# Shaping a minibinder against a MarR family regulator

The target, a MarR family winged helix-turn-helix transcriptional regulator from Actinomycetota: MGEPAQDIDPQRAFAGAVHGVVLRLRRLGERRLALEPIPLSEVDVLMQVHEHPGCSVTQIAQTLTLAPSNVSTTVGQLVARGLLERRPDPADGRRHLLYSTPGAELDRARIDEAWARVITEFLEGLPADQRAAALAATEPLRRLAELRLDPPPQPCDG

The starting binder, a miniprotein of 90 residues: QRFREGNVEITLETLEVKPGEEVLRVVVIMRVEGRETRYNIVFLVSSFSEEEREELIREFIELYRELIEKGEIEDARSEFRAFYWEFRSR

The site has three parts. Target His50 and Glu51 end a helix and lead into a loop carrying His52 and Pro53. A helical stretch from Pro102 to Ala116 mixes nonpolar side chains, such as Leu106 and Ala109, with charged ones, including Glu105, Arg110, Asp112 and Glu113. Another helical segment presents Arg142, Ala145 and Glu146. The binder meets the target with strands 2 to 4 of its sheet and with its second helix.

Every structure and effect on binding here comes from a prediction model, so treat each as a plausible estimate rather than a measurement. Each step alters the current lead, the best binder so far, and is judged against it.

## Along the binder's second helix

The first step combines Lys18Asn in strand 2 with Arg77Gln in helix 2, and predicted binding is essentially unchanged. Lys18 lies against target Leu106, close to the like charge of Arg110, whereas asparagine only grazes Leu106. Gln77 gives up the arginine's hydrogen bond to the backbone of target Glu51, and binder Val23 picks up contact with Leu106. Gains and losses may cancel, and the starting design remains the current lead.

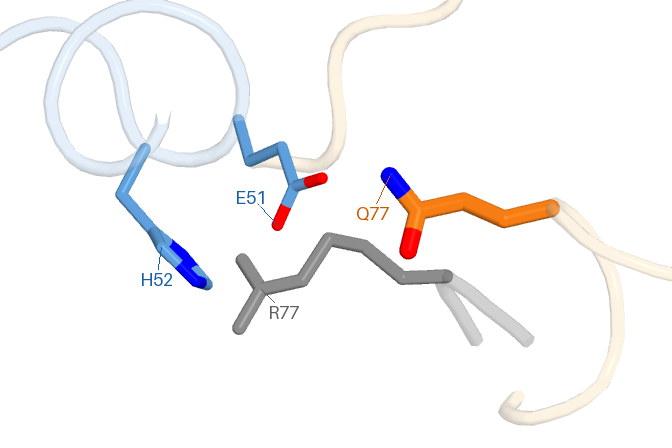
Arg77Gln near target Glu51 and His52, with the old side chain in gray, the new one in orange and target residues in blue. The close-ups each come from a single predicted structure, whose polar contacts are dashed; the text counts only contacts that most of the models share.

Ser78Trp and Trp85Leu, both in helix 2, are predicted to boost binding, and both are kept. Ser78 hardly reaches the target, but tryptophan spreads over target Arg142, Ala145 and Glu146 and hydrogen-bonds to Glu146. Leu85 retains the old tryptophan's contact with target Ala116 while letting go of Asp112 and Glu113. Elsewhere, binder Val23 meets target Leu106 and binder Tyr84 hydrogen-bonds to Glu113. The new aromatic contact is a tempting explanation, though the two changes cannot be separated.

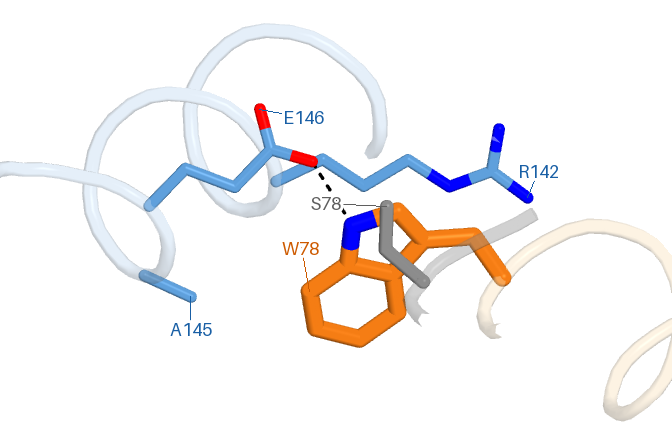
Ser78Trp beside target Arg142, Ala145 and Glu146.

With Glu21Tyr in strand 3 and Trp78Tyr in helix 2, the complex is expected to be about as stable as before. Tyr21 still touches target Leu106 but cannot form the glutamate's salt bridge with Arg110. Tyr78 covers target Arg142 and Glu146, without the hydrogen bond or the reach to Ala145. A smaller aromatic ring seems acceptable here, but the current lead stands.

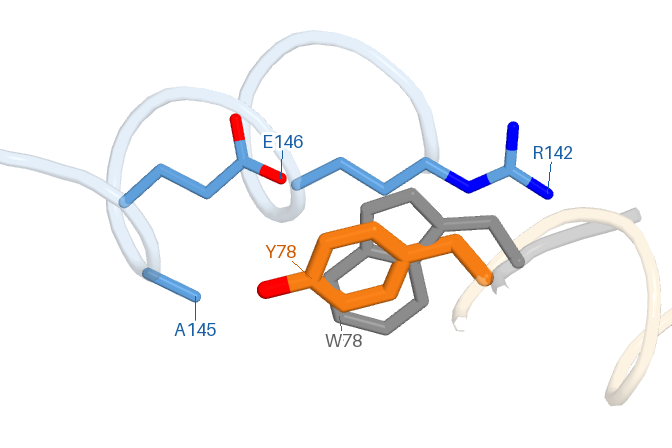
Trp78Tyr beside target Arg142, Ala145 and Glu146.

Next come Glu74Lys, in a loop, and Arg81Leu, in helix 2, which together are expected to hurt. Glu74 skims target Glu146, and lysine finds no lasting partner. Leu81 sits more fully against target Asp112 than arginine does, but offers that acid no countercharge. The binder also shifts, and its Trp78 loses both the contact with Ala145 and the hydrogen bond to Glu146, which may account for the cost. Neither change is kept.

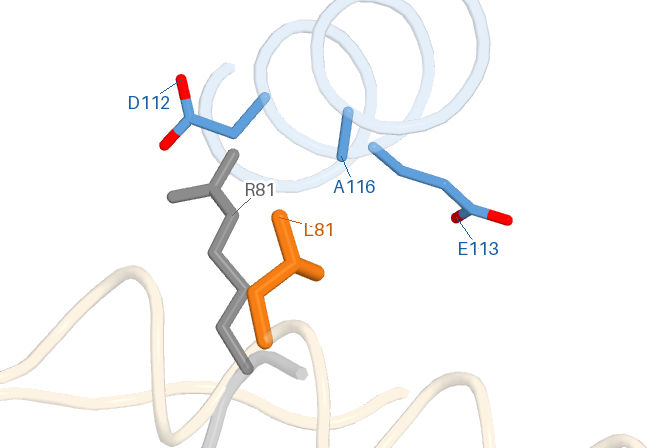
Arg81Leu near target Asp112, Glu113 and Ala116, with the old binder superimposed on the new pose.

Pairing Glu5Ile in strand 1 with Trp78Arg in helix 2 is predicted to destabilize the complex severely, and the pair is dropped. Glu5 has no regular target partner, while Trp78 covers target Arg142, Ala145 and Glu146. The variant cannot be placed reliably, so its contacts are unknown. Replacing a flat ring with a positive charge beside Arg142 is a plausible cause, although Ile5 may contribute.

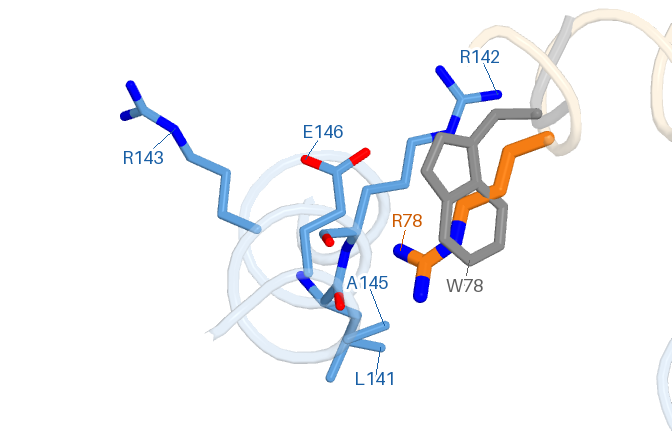
Trp78Arg near target Arg142, Ala145 and Glu146, with the variant superimposed on the earlier design's pose.

## Strand 4 and the target's Pro53 loop

Asn40Thr, alone in strand 4, is predicted to diminish binding and is set aside. Asn40 rests on target Pro53 and hydrogen-bonds to Glu105; with threonine, the binder's position becomes uncertain. Threonine branches right next to the backbone, which might fit poorly here, but there are no dependable contacts to confirm that.

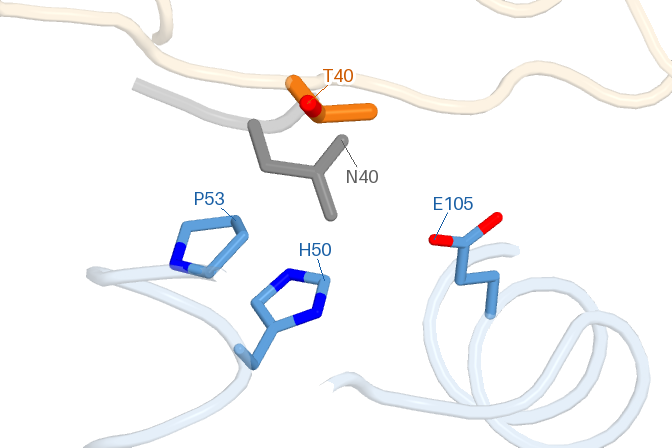
Asn40Thr among target His50, Pro53 and Glu105.

The following step, Asn40Met in strand 4 with Tyr84Lys in helix 2, is expected to hurt. Methionine loses the hydrogen bond to target Glu105 but touches His50, Pro53 and Glu105, and its backbone hydrogen-bonds to that of Glu51. Lys84 trades a hydrogen bond to target Glu113 for a salt bridge with Asp112. Binder Arg81 gains a salt bridge to Glu51, while binder Leu44 leaves target Ala109. These contacts look respectable and do not explain the decline. The current lead is retained.

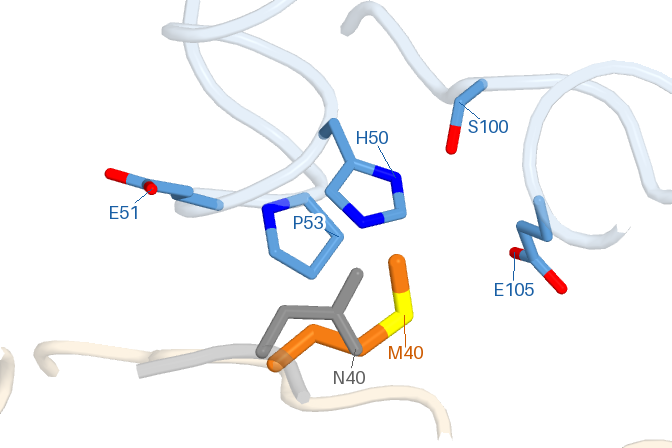
Asn40Met among target His50, Glu51, Pro53 and Glu105.

## The sheet around target Glu105 and Leu106

Val17Trp in strand 2 and Arg25Phe in strand 3 are together predicted to diminish binding sharply. In the current lead, Val17 nestles against target Pro102 and Leu106, and Arg25 forms a salt bridge with Glu105. The variant has no trustworthy placement and is discarded. Tryptophan may be too bulky for the valine's spot, and phenylalanine cannot pair with an acid, so either could be responsible.

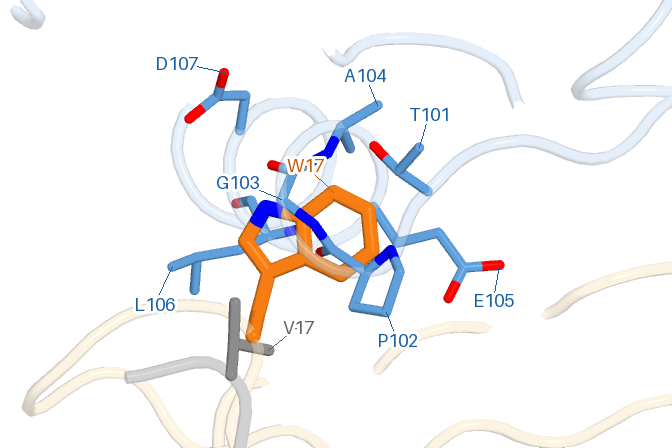
Val17Trp near target Pro102, Glu105 and Leu106, with the variant superimposed on the earlier design's pose.

Val23Ile, in strand 3, is predicted to stabilize the complex and joins the current lead. Valine touches target Leu106, and isoleucine reaches Glu105 as well. With just one change, the credit is clear. The added methylene group probably fills a little spare room while preserving the branched shape that suits a strand.

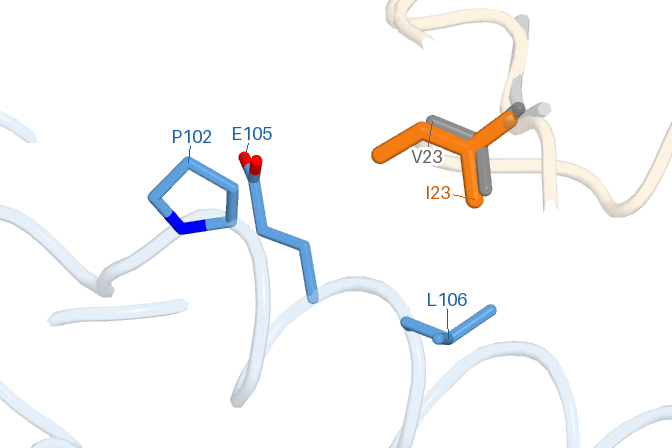
Val23Ile beside target Pro102, Glu105 and Leu106.

Glu36Ala, in strand 4, makes no appreciable difference to predicted binding and is not adopted. Neither side chain holds a consistent contact with the target, so the position appears to lie outside the working interface.

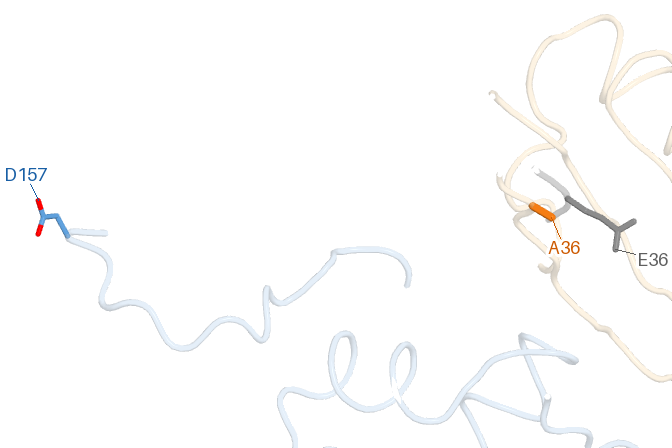
Glu36Ala, shown with target Asp157.

For Arg25Lys, in strand 3, the expected effect is neutral. Lysine preserves the salt bridge with target Glu105 and also lies against that residue. This suggests that the positive charge matters more than the group carrying it. Arginine stays in the current lead.

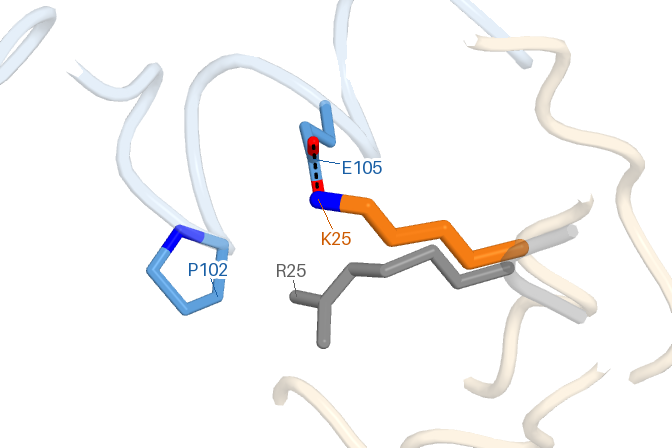
Arg25Lys beside target Pro102 and Glu105.

## Strand 4 and the flanking contacts

Asn40Ala in strand 4 and Arg88Leu in helix 2 are expected to help, and both are carried forward. Ala40 gives up the hydrogen bond to target Glu105, stays on Pro53 and forms a backbone-to-backbone hydrogen bond with Glu51. Leu88 still touches target Glu113, losing the salt bridge there but also removing a positive charge near target Arg117. Binder Tyr84 loses its hydrogen bond to Glu113.

A snugger strand or reduced repulsion could each explain the gain. The new backbone bond is probably not sufficient alone, since the Met40 variant has it too.

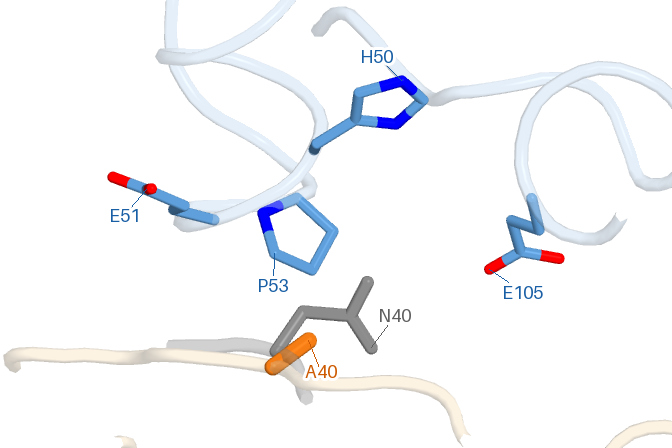
Asn40Ala among target His50, Glu51, Pro53 and Glu105.

Glu21Ser in strand 3 with Leu44Arg in strand 4 is predicted to destabilize the complex, so the current lead holds. Serine keeps the glutamate's contact with target Leu106. Arg44, like leucine, lies against target Arg110, and it adds a salt bridge with Glu113. Bringing a positive charge up to Arg110 while removing an acid from that neighbourhood may cost more than the bridge returns.

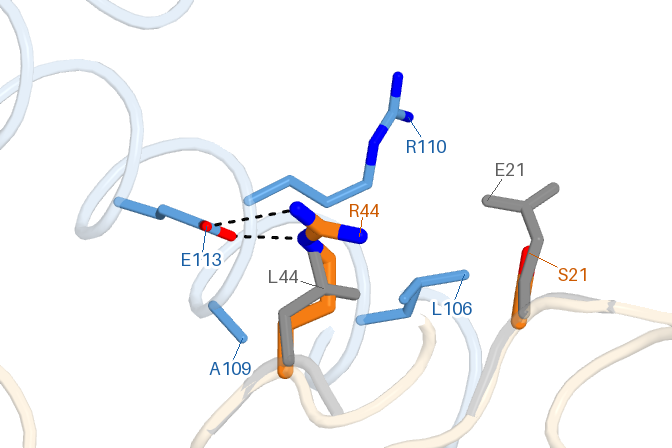
Leu44Arg and Glu21Ser near target Leu106, Ala109, Arg110 and Glu113.

Combining Arg25Trp in strand 3 with Ala40Glu in strand 4 is expected to hurt badly, and neither is kept. Both positions disengage: the salt bridge to target Glu105 goes, as do the backbone bond to Glu51 and the contact with Pro53. Binder Ile23, Arg38 and Arg77 also lose their hold on target Glu105, His52 and Glu51, respectively. Removing a base and adding an acid near these target glutamates plausibly pushes the sheet away.

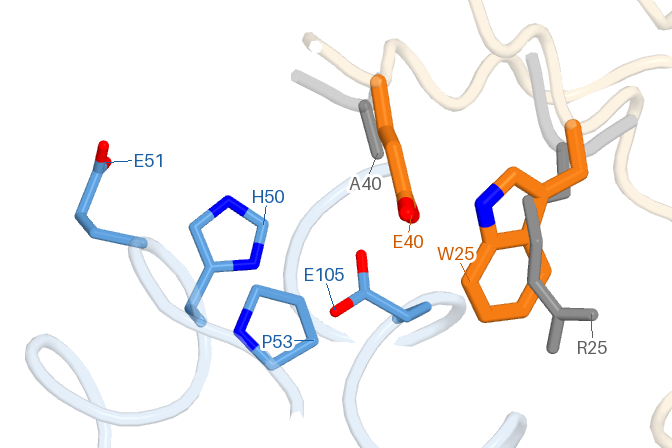
Ala40Glu and Arg25Trp near target His50, Glu51, Pro53 and Glu105.

On its own, Arg38Ala in strand 4 is predicted to diminish binding. The backbone hydrogen bond to target His52 survives, but the contact with Pro53 disappears. Farther off, binder Trp78 loses its contact with Ala145 and its hydrogen bond to Glu146. The long arginine side chain may therefore steady the whole binder, and it stays.

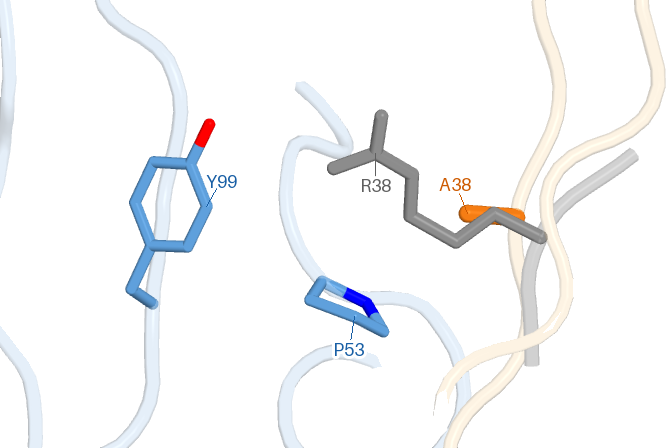
Arg38Ala near target Pro53 and Tyr99.

Leu44Ile in strand 4 and Glu79Arg in helix 2 are jointly expected to hurt and are left behind. Isoleucine extends the leucine's contact with target Arg110 to Leu106, Ala109 and Glu113. However, Glu79 forms a salt bridge with target Arg142, and Arg79 finds no stable partner. Binder Tyr84 regains its hydrogen bond to Glu113, while binder Arg77 slips off target Glu51. The charge reversal is the likelier cause, though isoleucine is not tested separately.

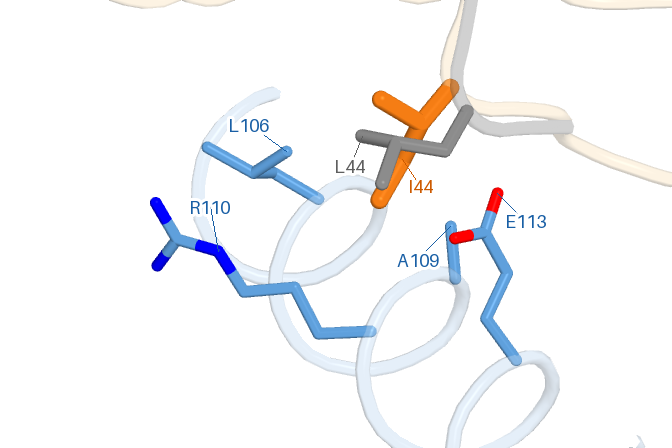
Leu44Ile beside target Leu106, Ala109, Arg110 and Glu113.

## The sheet against target Pro102 and Pro53

Val17Met, in strand 2, is predicted to destabilize the complex greatly and is rejected. Methionine touches the same target residues as valine, Pro102 and Leu106, so the contacts do not explain the drop. Taken with the Trp17 variant, the result suggests that this spot prefers a short, compact side chain.

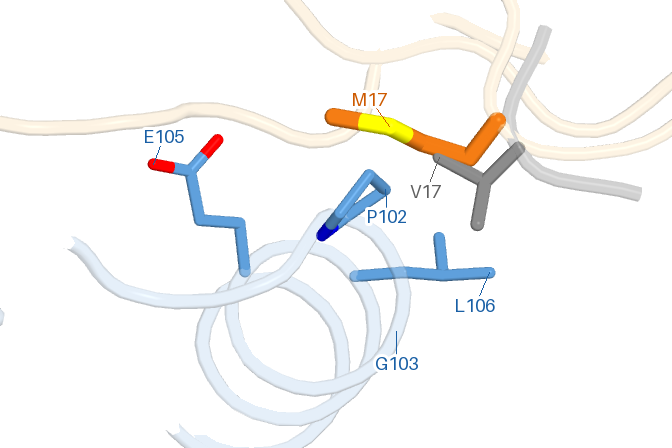
Val17Met beside target Pro102, Gly103, Glu105 and Leu106.

Arg25Tyr in strand 3, together with Arg38Lys in strand 4, is predicted to diminish binding steeply, leaving the current lead in place. Tyrosine touches target Glu105 but cannot form the salt bridge. Lys38 stays on target Pro53, yet the backbone hydrogen bond to His52 is gone, as is the bond from binder Trp78 to Glu146. Every aromatic tried at position 25 accompanies a large predicted loss, though always alongside another change.

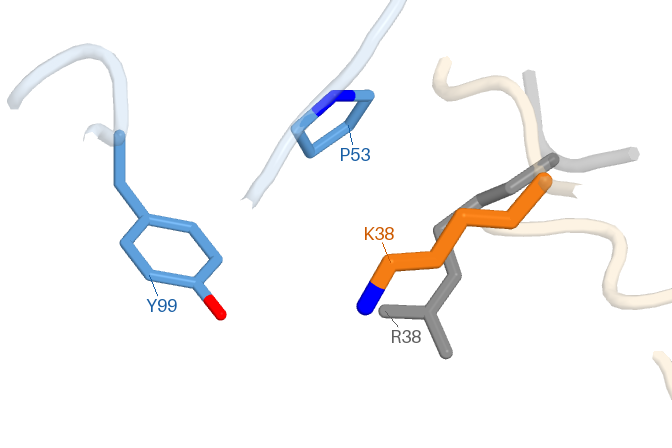
Arg38Lys near target Pro53 and Tyr99.

## The whole interface

The best design overall carries Val23Ile, Asn40Ala, Ser78Trp, Trp85Leu and Arg88Leu. It is predicted to bind far better than the starting design, and its interface is modelled with confidence.

Its sequence: QRFREGNVEITLETLEVKPGEEILRVVVIMRVEGRETRYAIVFLVSSFSEEEREELIREFIELYRELIEKGEIEDARWEFRAFYLEFLSR

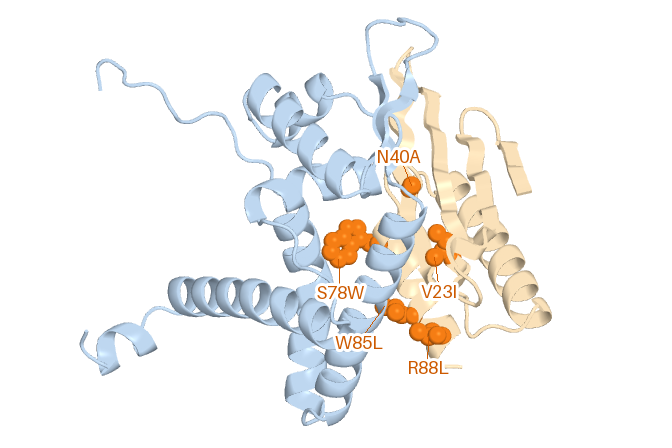
The whole final complex, with the target in pale blue, the binder in pale orange and side chains that differ from the start as orange spheres.

On the binder's sheet, the predictions favor compact nonpolar side chains: Val17 against target Pro102 and Leu106, and Ile23 against Glu105 and Leu106. Val42 and Leu44 continue this surface toward target Ala109 and Arg110. Position 25 appears to want arginine or lysine to pair with target Glu105. At the target's Pro53 loop, the favored arrangement is a long Arg38 and a small Ala40, with backbone hydrogen bonds to His52 and Glu51.

On helix 2, the predictions favor an aromatic at position 78, tryptophan or probably tyrosine, lying over target Arg142. Binder Glu79 pairs with that same arginine, while binder Arg77 and Arg81 pair with target Glu51 and Asp112. Leucines at 85 and 88 meet target Ala116 and Glu113, though each enters with a partner change and its own contribution is uncertain.

The clearest predicted penalties come from methionine at 17, threonine at 40 and alanine at 38. Paired changes also argue against aromatics at 25, an acid at 40, leucine at 81, and arginine at 44, 78 or 79, close to the target's own arginines. Overall, the predictions favor a close fit and complementary charge over simply touching more of the target.